Mutations in an antibody Fv designed against a histidine kinase domain

The binder covered a helical surface on a signal transduction histidine kinase dimerisation/phosphoacceptor domain-containing protein from Verrucomicrobiota. The surface ran from a polar stretch of serine, histidine and asparagine side chains into a patch of leucine, alanine and methionine, with charged residues around its edges.

Target sequence: MVLPQQPVTLTPEQVAELNRKLSTMRHDINNYLSLMMAAVEMIRLRPEDAARRLATLADQPARISRAMAEFSAEFEKALGIQR

Starting Fv: VH: EVHLVESGGGLVQPGRSLRLSCAASGFTFSDYTSHWVRQAPGKGLEWVSDIEHLYNEKGYADSVKGRFTVSRDNAKNSLYLQMNSLRGEDTAIYYCAKGLTLDFPSWSLSMDVWGQGTTVTVSS VL: DIQMTQSPILLSASVGDRVTITCRASQSIDYLLNWYQQRTNGSPRLLIYAAVLRASGVPSRFSGSGSGTDFTLTINSLQPDDEADYYCQQDKSAPPLTFGAGTRLEIK

Computed backbone of the complex, before any changes:
Amino acid sequence: MVLPQQPVTLTPEQVAELNRKLSTMRHDINNYLSLMMAAVEMIRLRPEDAARRLATLADQPARISRAMAEFSAEFEKALGIQR
Amino acid sequence: EVHLVESGGGLVQPGRSLRLSCAASGFTFSDYTSHWVRQAPGKGLEWVSDIEHLYNEKGYADSVKGRFTVSRDNAKNSLYLQMNSLRGEDTAIYYCAKGLTLDFPSWSLSMDVWGQGTTVTVSS
Amino acid sequence: DIQMTQSPILLSASVGDRVTITCRASQSIDYLLNWYQQRTNGSPRLLIYAAVLRASGVPSRFSGSGSGTDFTLTINSLQPDDEADYYCQQDKSAPPLTFGAGTRLEIK
């Protein structure tokens, strides 16, 4: 990982766009966590549905990782951080 | 014993302003996303605004954006809605509502406790 | 914005009946749908969250089903106190959160 050697300056417009992308990531991750919690509760209520609900539960971690990776890429791009 | 009590409604002329308040008891507003929802006479529910509890991120319906401002005073355990440039279509009962959970599942956008509402009438 | 379409607009039924109210989203909202009850002169009350999970204190005769775009609220063994307006609401996309236009349930 290579950090910038000089101060990084962002315009107000660049700050606003980065903040919007952060908000999108937070919202998306919150949705995926909610789907995981719903799947857990659905299994508790109807154990016979477990196979279907476990598939939903298993799908969410990859979606969370992707949302995090997408924002990390935008953050690094905006601040001149290289991996 | 969770309660929300709205106040500040009234009759006002178009173009004027009102400030609504919502006082919470039995829970701390800073722990939950808080919402304003309105209902025009004889109509359904319309989401107006919210303030997110962790990051204080604010959301607004397009119909009120630029005219209404949501805010929260944690010391007073109170939520506010500043309504400027009021129009006839803003006439409604305004409800304050609490999100379902403390943390970030989207269930914080599910509204499990509602106040009794405060009535705003915008008329000449 | 996600549009929520409820049907029917008006439903009339008798005590003891089983009734269903439907809600359709304009795009997939996974399970991220809530149902509310509002009695005459009352505040809304959360009935169902995550499409299928009953809120605390809600009688078991209320149930929710569906995912994606098509959702159903079912009331088994209708009681007099169930006379109300019912609203669905999506929480997948915000701002804005959006409600259906409502279903009025009348008891004969």

All structures and binding outcomes described here came from computation, and none was measured. Binder residues are marked HC (heavy chain) or LC (light chain) and numbered sequentially along each chain, not by an antibody numbering scheme. Residues without a chain label belong to the target.

In the starting model, HC Y55 and HC E57 of CDR-H2 met R26 and S23, respectively, while CDR-H3 lay along the helix from N30 to A38. CDR-L1 gathered around L35, CDR-L2 covered A38, E41 and M42, and CDR-L3 reached H27 and N31. Each step was compared with the parent, meaning the best design up to that point.

The first step combined LC D30→E in CDR-L1 with LC A94→P in CDR-L3, and predicted binding was stronger. The aspartate had rested against L35. Glutamate, one methylene longer, kept that contact and also formed a salt bridge with R63. Proline packed against H27, which the alanine had only grazed. Extra reach toward a positive charge and a closer fit to the histidine ring were both plausible contributions, and both mutations were carried forward.

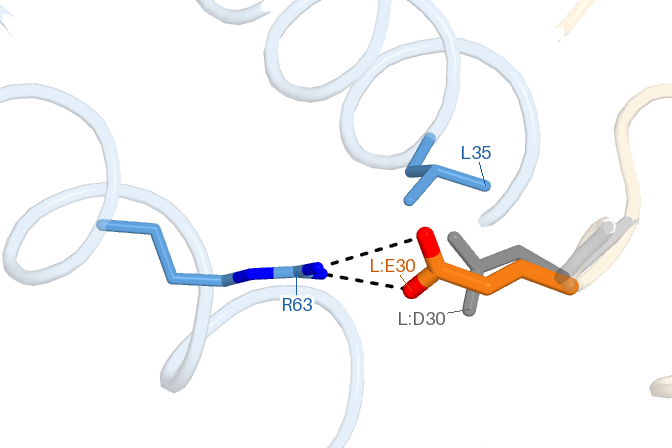
LC D30→E beside L35 and R63, with the old side chain in gray, the new one in orange and target residues in blue. Each close-up shows one of several predicted models, with close polar atoms joined by dashes; only those that persist from model to model count as bonds in the text.

HC W107→T in CDR-H3, together with LC Y31→L in CDR-L1, gave a poorer predicted binder. In the parent, the tryptophan hydrogen-bonded to S34 and lay against S34 and M37, whereas the much smaller threonine only brushed N30. The tyrosine had contacted L35 and M42 and hydrogen-bonded to R53; leucine retained just the L35 contact. Either loss could have been responsible, and the parent was kept.

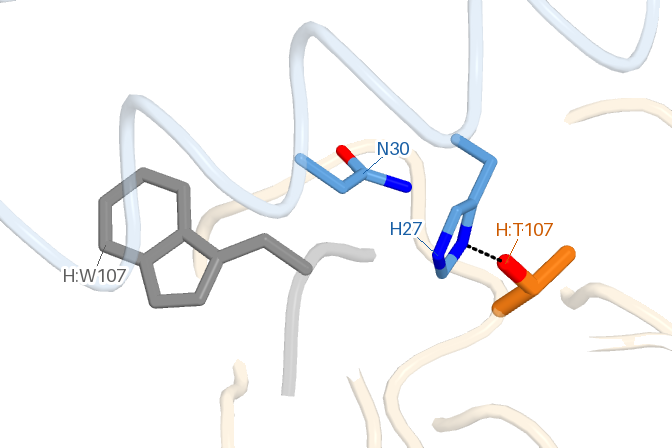
HC W107→T near H27 and N30, with the old binder laid onto the new pose.

The next step paired HC Y55→I in CDR-H2 with LC V52→I in CDR-L2 and left predicted binding about the same. One isoleucine lay against R26 as the tyrosine had, and the other met M42 as the valine had. These contacts apparently required neither an aromatic ring at the first position nor additional hydrocarbon at the second. Neither mutation was adopted.

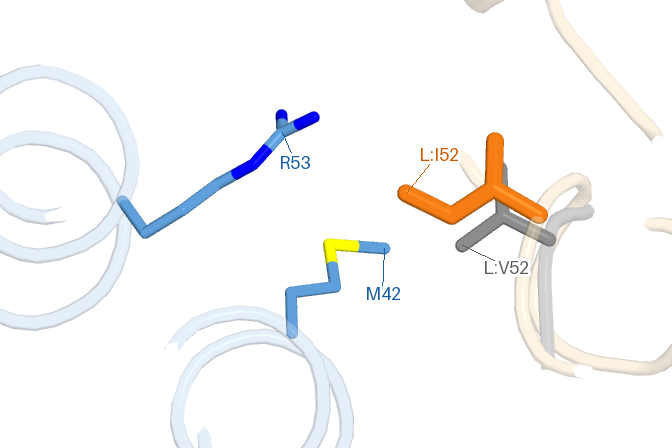
LC V52→I with target residues M42 and R53.

HC E57→R with HC W107→N was expected to reduce affinity sharply. The variant could not be placed on the target with confidence, so only the parent's contacts offered clues. The glutamate had hydrogen-bonded to S23, and arginine reversed its charge in the neighborhood of the positive R26. Asparagine lacked the broad ring that had covered S34 and M37. The parent remained in place.

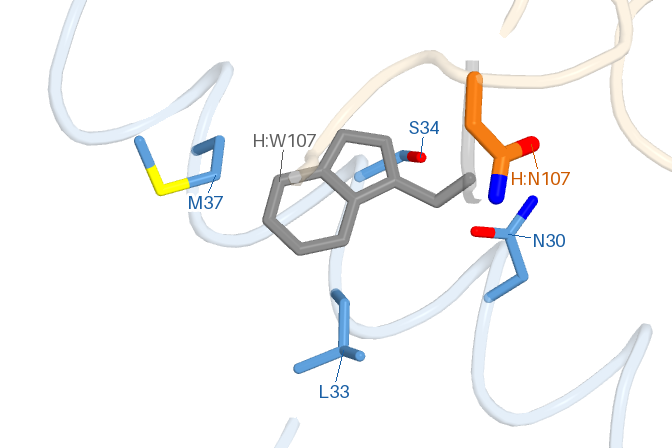
HC W107→N with N30, L33, S34 and M37, the variant laid onto the parent's pose.

With HC E57→Q and LC L53→F, predicted binding was far weaker, and no reliable pose emerged. Glutamine preserved the glutamate's size and could still form hydrogen bonds, but it carried no charge. The CDR-L2 leucine had fitted against A38, E41 and M42, where a larger, rigid ring may have been hard to accommodate. The two effects could not be separated, and the pair was dropped.

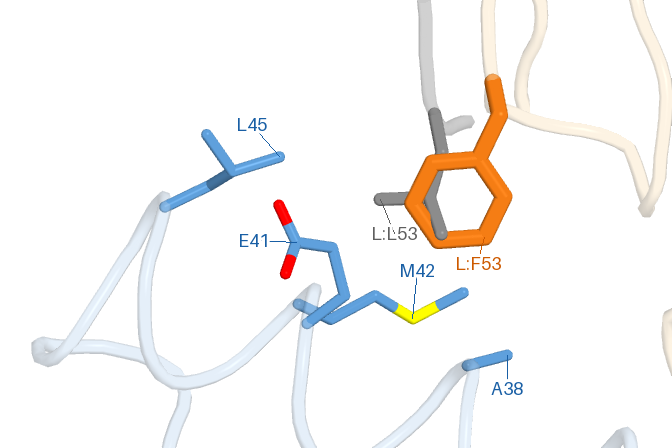
LC L53→F with A38, E41, M42 and L45.

HC L102→W in CDR-H3 and LC P94→H made little difference to predicted affinity. Neither leucine nor tryptophan at HC 102 held a steady contact with the target, so the added bulk found no partner. Histidine at LC 94 touched H27 more lightly than proline had, suggesting some tolerance at that contact. The parent was unchanged.

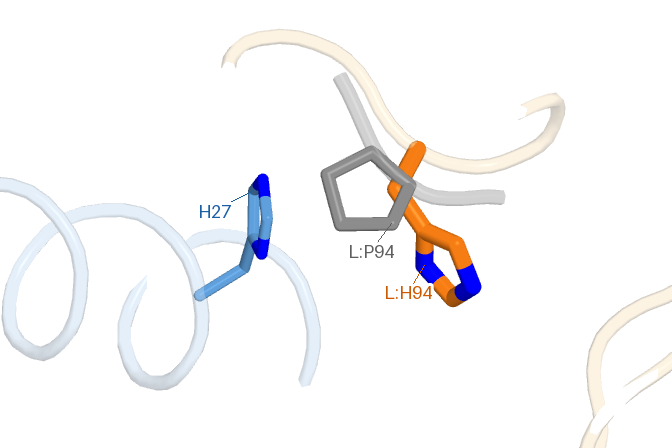
LC P94→H beside H27.

A step introducing HC N56→G in CDR-H2 and HC W107→G produced a much poorer predicted binder. Its position on the target was uncertain. The asparagine had made no lasting target contact, while the tryptophan had engaged S34 and M37, and glycines could also have loosened both loops. Every variant that replaced HC W107 with something smaller had now fared worse, which pointed to a role for the ring, although each carried a second mutation. This variant was discarded too.

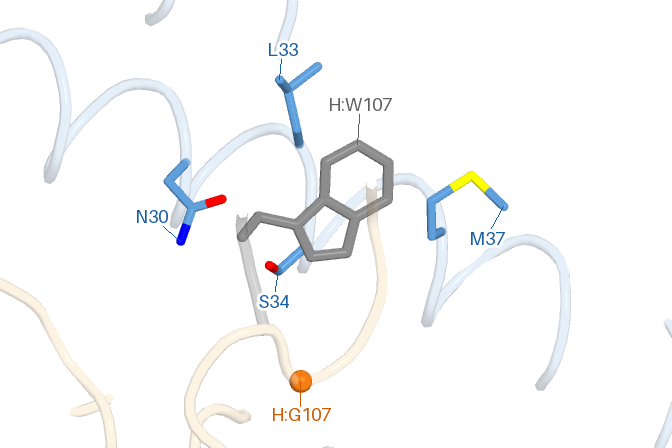
HC W107→G with N30, L33, S34 and M37, the variant laid onto the parent's pose.

LC L53→Y combined with LC P94→S was expected to hurt binding severely, and modelling found no dependable arrangement of the complex. Serine gave up the proline that had packed on H27, and tyrosine put a ring where leucine had met A38, E41 and M42. Since LC 94 had tolerated histidine, and phenylalanine at LC 53 had accompanied a similar decline, crowding at LC 53 was the likelier explanation. Neither mutation was retained.

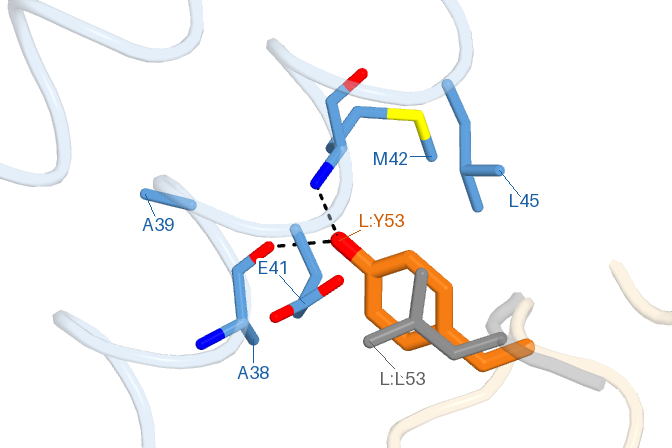
LC L53→Y with A38, A39, E41, M42 and L45.

HC S108→T in CDR-H3 and LC D91→E in CDR-L3 left predicted binding essentially unchanged. Threonine, like serine before it, had no persistent target contact. The aspartate had skimmed N31, and glutamate skimmed both H27 and N31. Unlike the same substitution at LC 30, this lengthening yielded no salt bridge, and the parent stood.

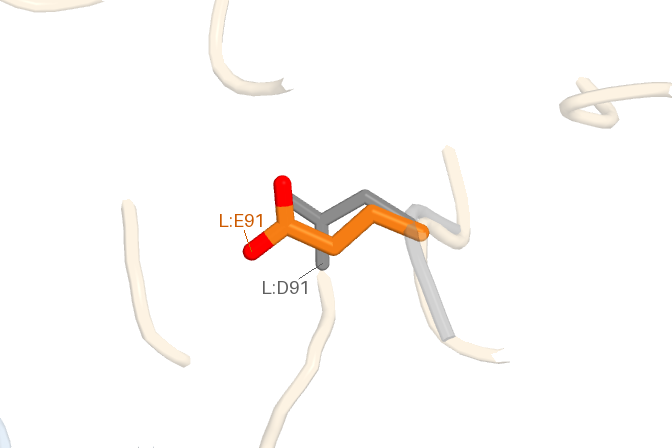
LC D91→E, with no target residue close enough to be drawn.

For HC F104→I in CDR-H3 plus LC L32→V in CDR-L1, predicted binding was much weaker, with no trustworthy pose to inspect. In the parent, the phenylalanine had lain against L33 and the leucine against N31 and L35. Both replacements were hydrophobic but smaller and branched close to the backbone, so they may have failed to fill the same space. The pair was set aside.

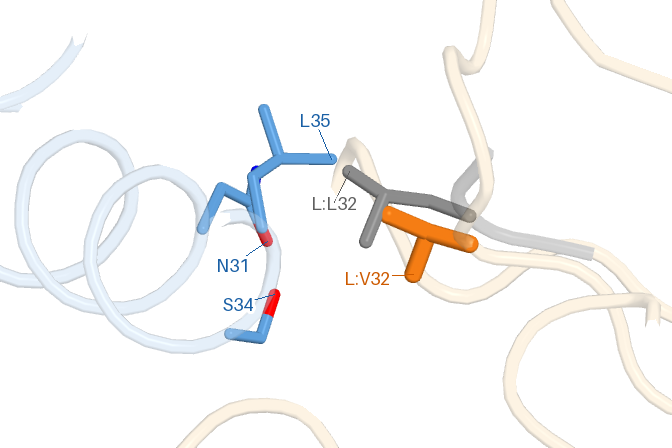
LC L32→V with N31, S34 and L35.

LC V52→E, made alongside LC K92→H in CDR-L3, was expected to enhance affinity. Glutamate preserved the valine's contact with M42 and added salt bridges to R46 and R53. Its hydrocarbon stem and charged tip suited a site where a methionine lay beside arginines. At LC 92, the backbone had hydrogen-bonded to N31 and now bonded to H27 as well. Although HC W107 no longer packed on S34, this variant became the parent.

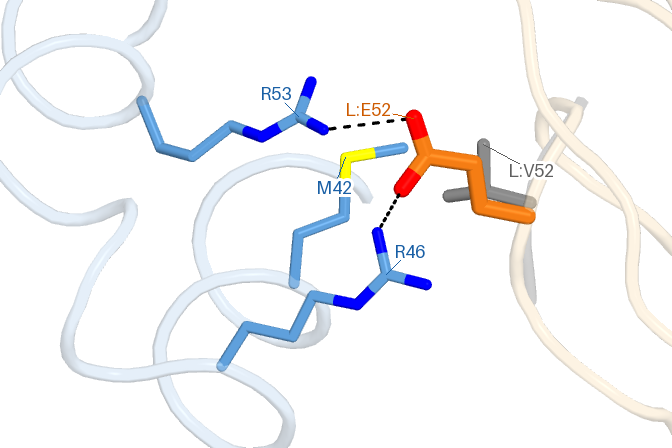
LC V52→E with M42, R46 and R53.

HC S108→L with LC H92→Q was neither a better nor a poorer predicted binder to any clear degree. Leucine settled against S34, which the serine had scarcely reached. With glutamine, the backbone hydrogen bonds from LC 92 to H27 and N31 gave way to a faint contact with N31, while neighboring LC S93 gained a hydrogen bond to H27. Gains and losses may have canceled, and the parent was retained.

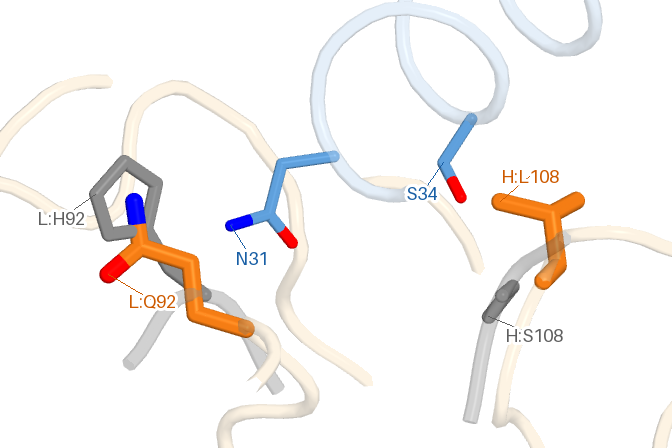
LC H92→Q and HC S108→L with N31 and S34.

HC Y55→F and LC L53→G were together expected to reduce affinity greatly. Phenylalanine maintained the contact with R26, but glycine exchanged the leucine's packing on A38, E41 and M42 for slight contacts with M42 and L45. LC E52 lost its packing on M42 and came near the like-charged D49, and HC D103 similarly approached E41. LC Y49 gained a contact with E41, evidently too little to compensate. Removal of the leucine side chain was the probable cause, and the variant was rejected.

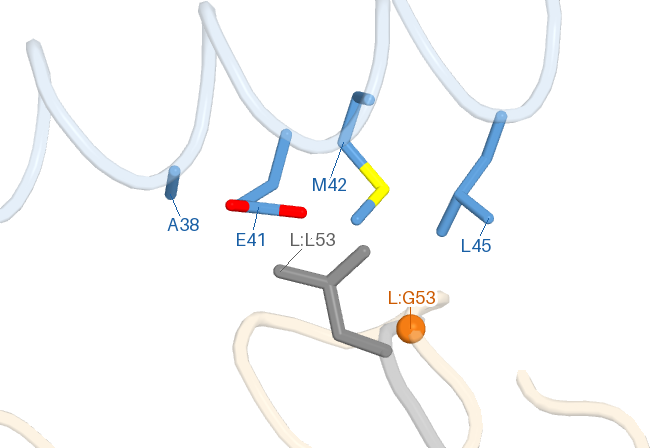
LC L53→G with A38, E41, M42 and L45.

Two neighboring CDR-L1 mutations, LC Y31→F and LC L32→V, gave far weaker predicted binding. Phenylalanine kept the tyrosine's contacts with L35, M42 and T56 and added A38, and HC L102 gained a contact with S34. Valine, however, lost N31 and hardly reached L35. Both variants containing LC L32→V had declined steeply, suggesting that the leucine's length mattered, although the mutation was never tested alone. The parent again stayed.

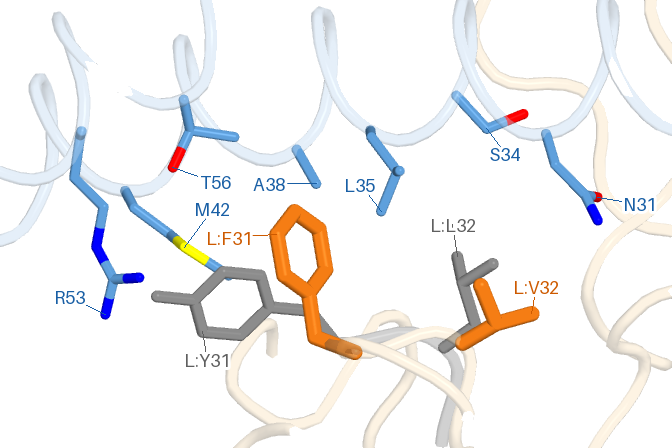
LC Y31→F and LC L32→V with N31, S34, L35, A38, M42, R53 and T56.

The step combining HC Y55→R and HC F104→I was expected to hurt binding. Arginine replaced the tyrosine's packing on R26 with a close approach of two positive charges, and HC E57 lost its hydrogen bond to S23. The phenylalanine had no steady contact in this parent, whereas isoleucine packed on S34 and M37. HC P105 also gained a contact with N30, and HC W107 with A38. Repulsion at R26 may have outweighed these additions, and neither mutation was kept.

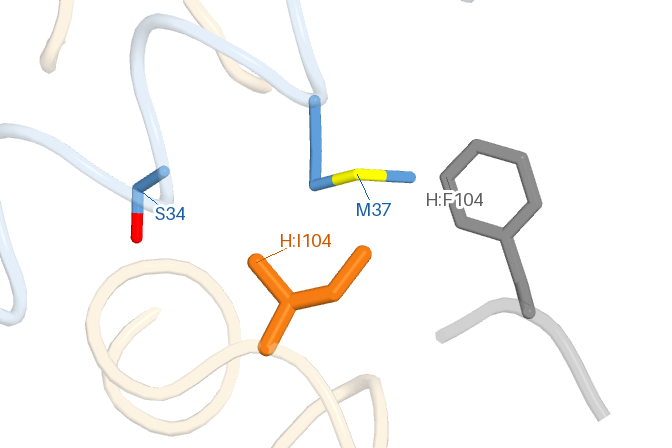
HC F104→I with S34 and M37, the old binder laid onto the new pose.

HC S106→I in CDR-H3 with LC Y31→L yielded a better predicted binder. The serine had no stable contact in the parent, while isoleucine supplied a hydrophobic partner for L33. Leucine at LC 31 kept L35 and M42 but gave up T56, and LC E52 lost its salt bridge to R46. The new packing on L33 was the most evident gain, though it was not isolated. The result also suggested that the earlier decline with LC Y31→L owed more to HC W107→T, with the caveat that the parents differed. Both mutations entered the parent.

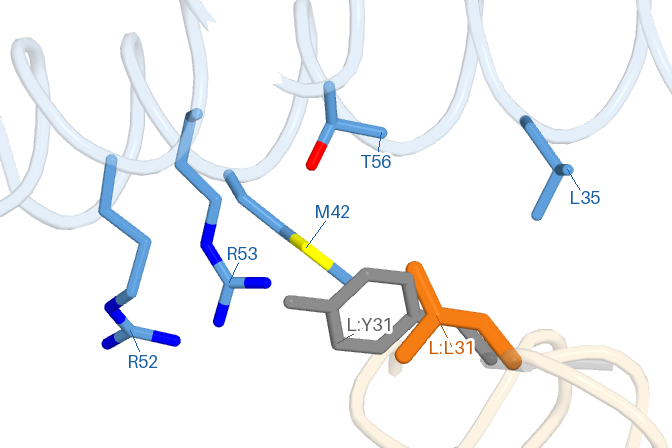
LC Y31→L with L35, M42, R52, R53 and T56.

HC D103→G in CDR-H3 and LC H92→K had no appreciable effect on predicted binding. Neither residue at HC 103 contacted the target consistently, and HC W107 gained a hydrogen bond to S34. Lysine kept the backbone hydrogen bonds to H27 and N31 but placed a positive charge near R63. That lysine could return at little apparent cost hinted that LC V52→E had supplied most of the earlier gain when paired with LC K92→H. The parent was not replaced.

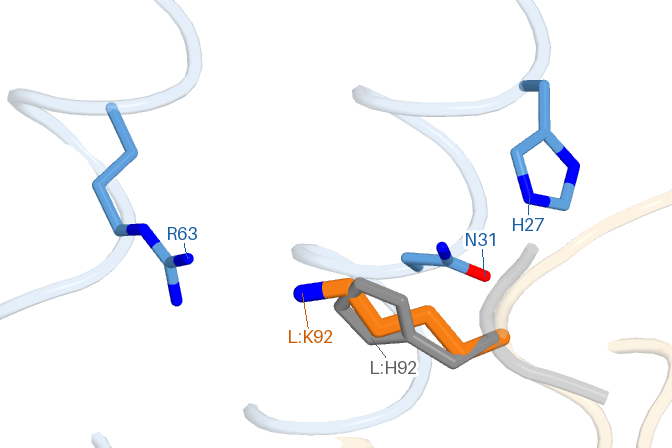
LC H92→K with H27, N31 and R63.

The best design overall carried HC S106→I with LC D30→E, LC Y31→L, LC V52→E, LC K92→H and LC A94→P. Its predicted binding was far stronger than that of the starting Fv, and its modelled interface was of moderate confidence.

Final Fv: VH: EVHLVESGGGLVQPGRSLRLSCAASGFTFSDYTSHWVRQAPGKGLEWVSDIEHLYNEKGYADSVKGRFTVSRDNAKNSLYLQMNSLRGEDTAIYYCAKGLTLDFPIWSLSMDVWGQGTTVTVSS VL: DIQMTQSPILLSASVGDRVTITCRASQSIELLLNWYQQRTNGSPRLLIYAAELRASGVPSRFSGSGSGTDFTLTINSLQPDDEADYYCQQDHSPPPLTFGAGTRLEIK

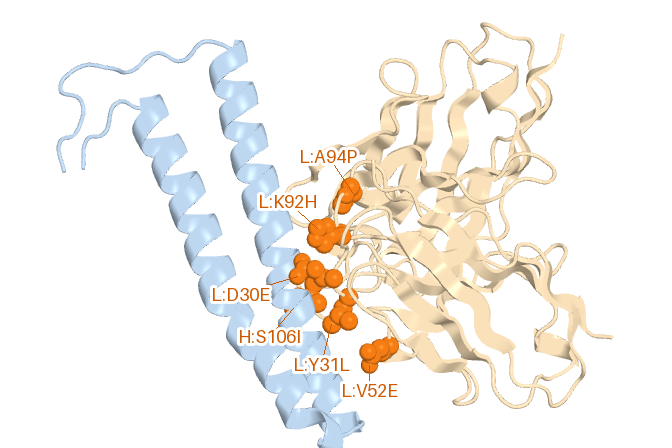
The whole final complex, with the target in pale blue, the binder in pale orange and side chains that differ from the start as orange spheres.

Taken together, the predictions favored closely fitted aliphatic side chains over the middle of this surface. Leucines at LC 31, LC 32 and LC 53 covered L35, A38 and M42, while HC P105 and HC I106 met L33. Around the edges they favored glutamates facing arginines: LC E30 with R63, LC E52 with R53, and HC E57 with R26, the last also hydrogen-bonding to S23. HC 55 accepted uncharged aromatic or aliphatic packing on R26. At the polar stretch, LC 92 bound H27 and N31 through its backbone and tolerated several side chains, and LC P94 rested on H27.

The predictions disfavored variants with aromatic rings or glycine at LC 53, valine at LC 32, arginine at HC 55, or loss of the acid at HC 57. They also favored keeping HC W107, although it was not among the main contacts of the final model. Because mutations always came in pairs, each of these preferences remained an inference.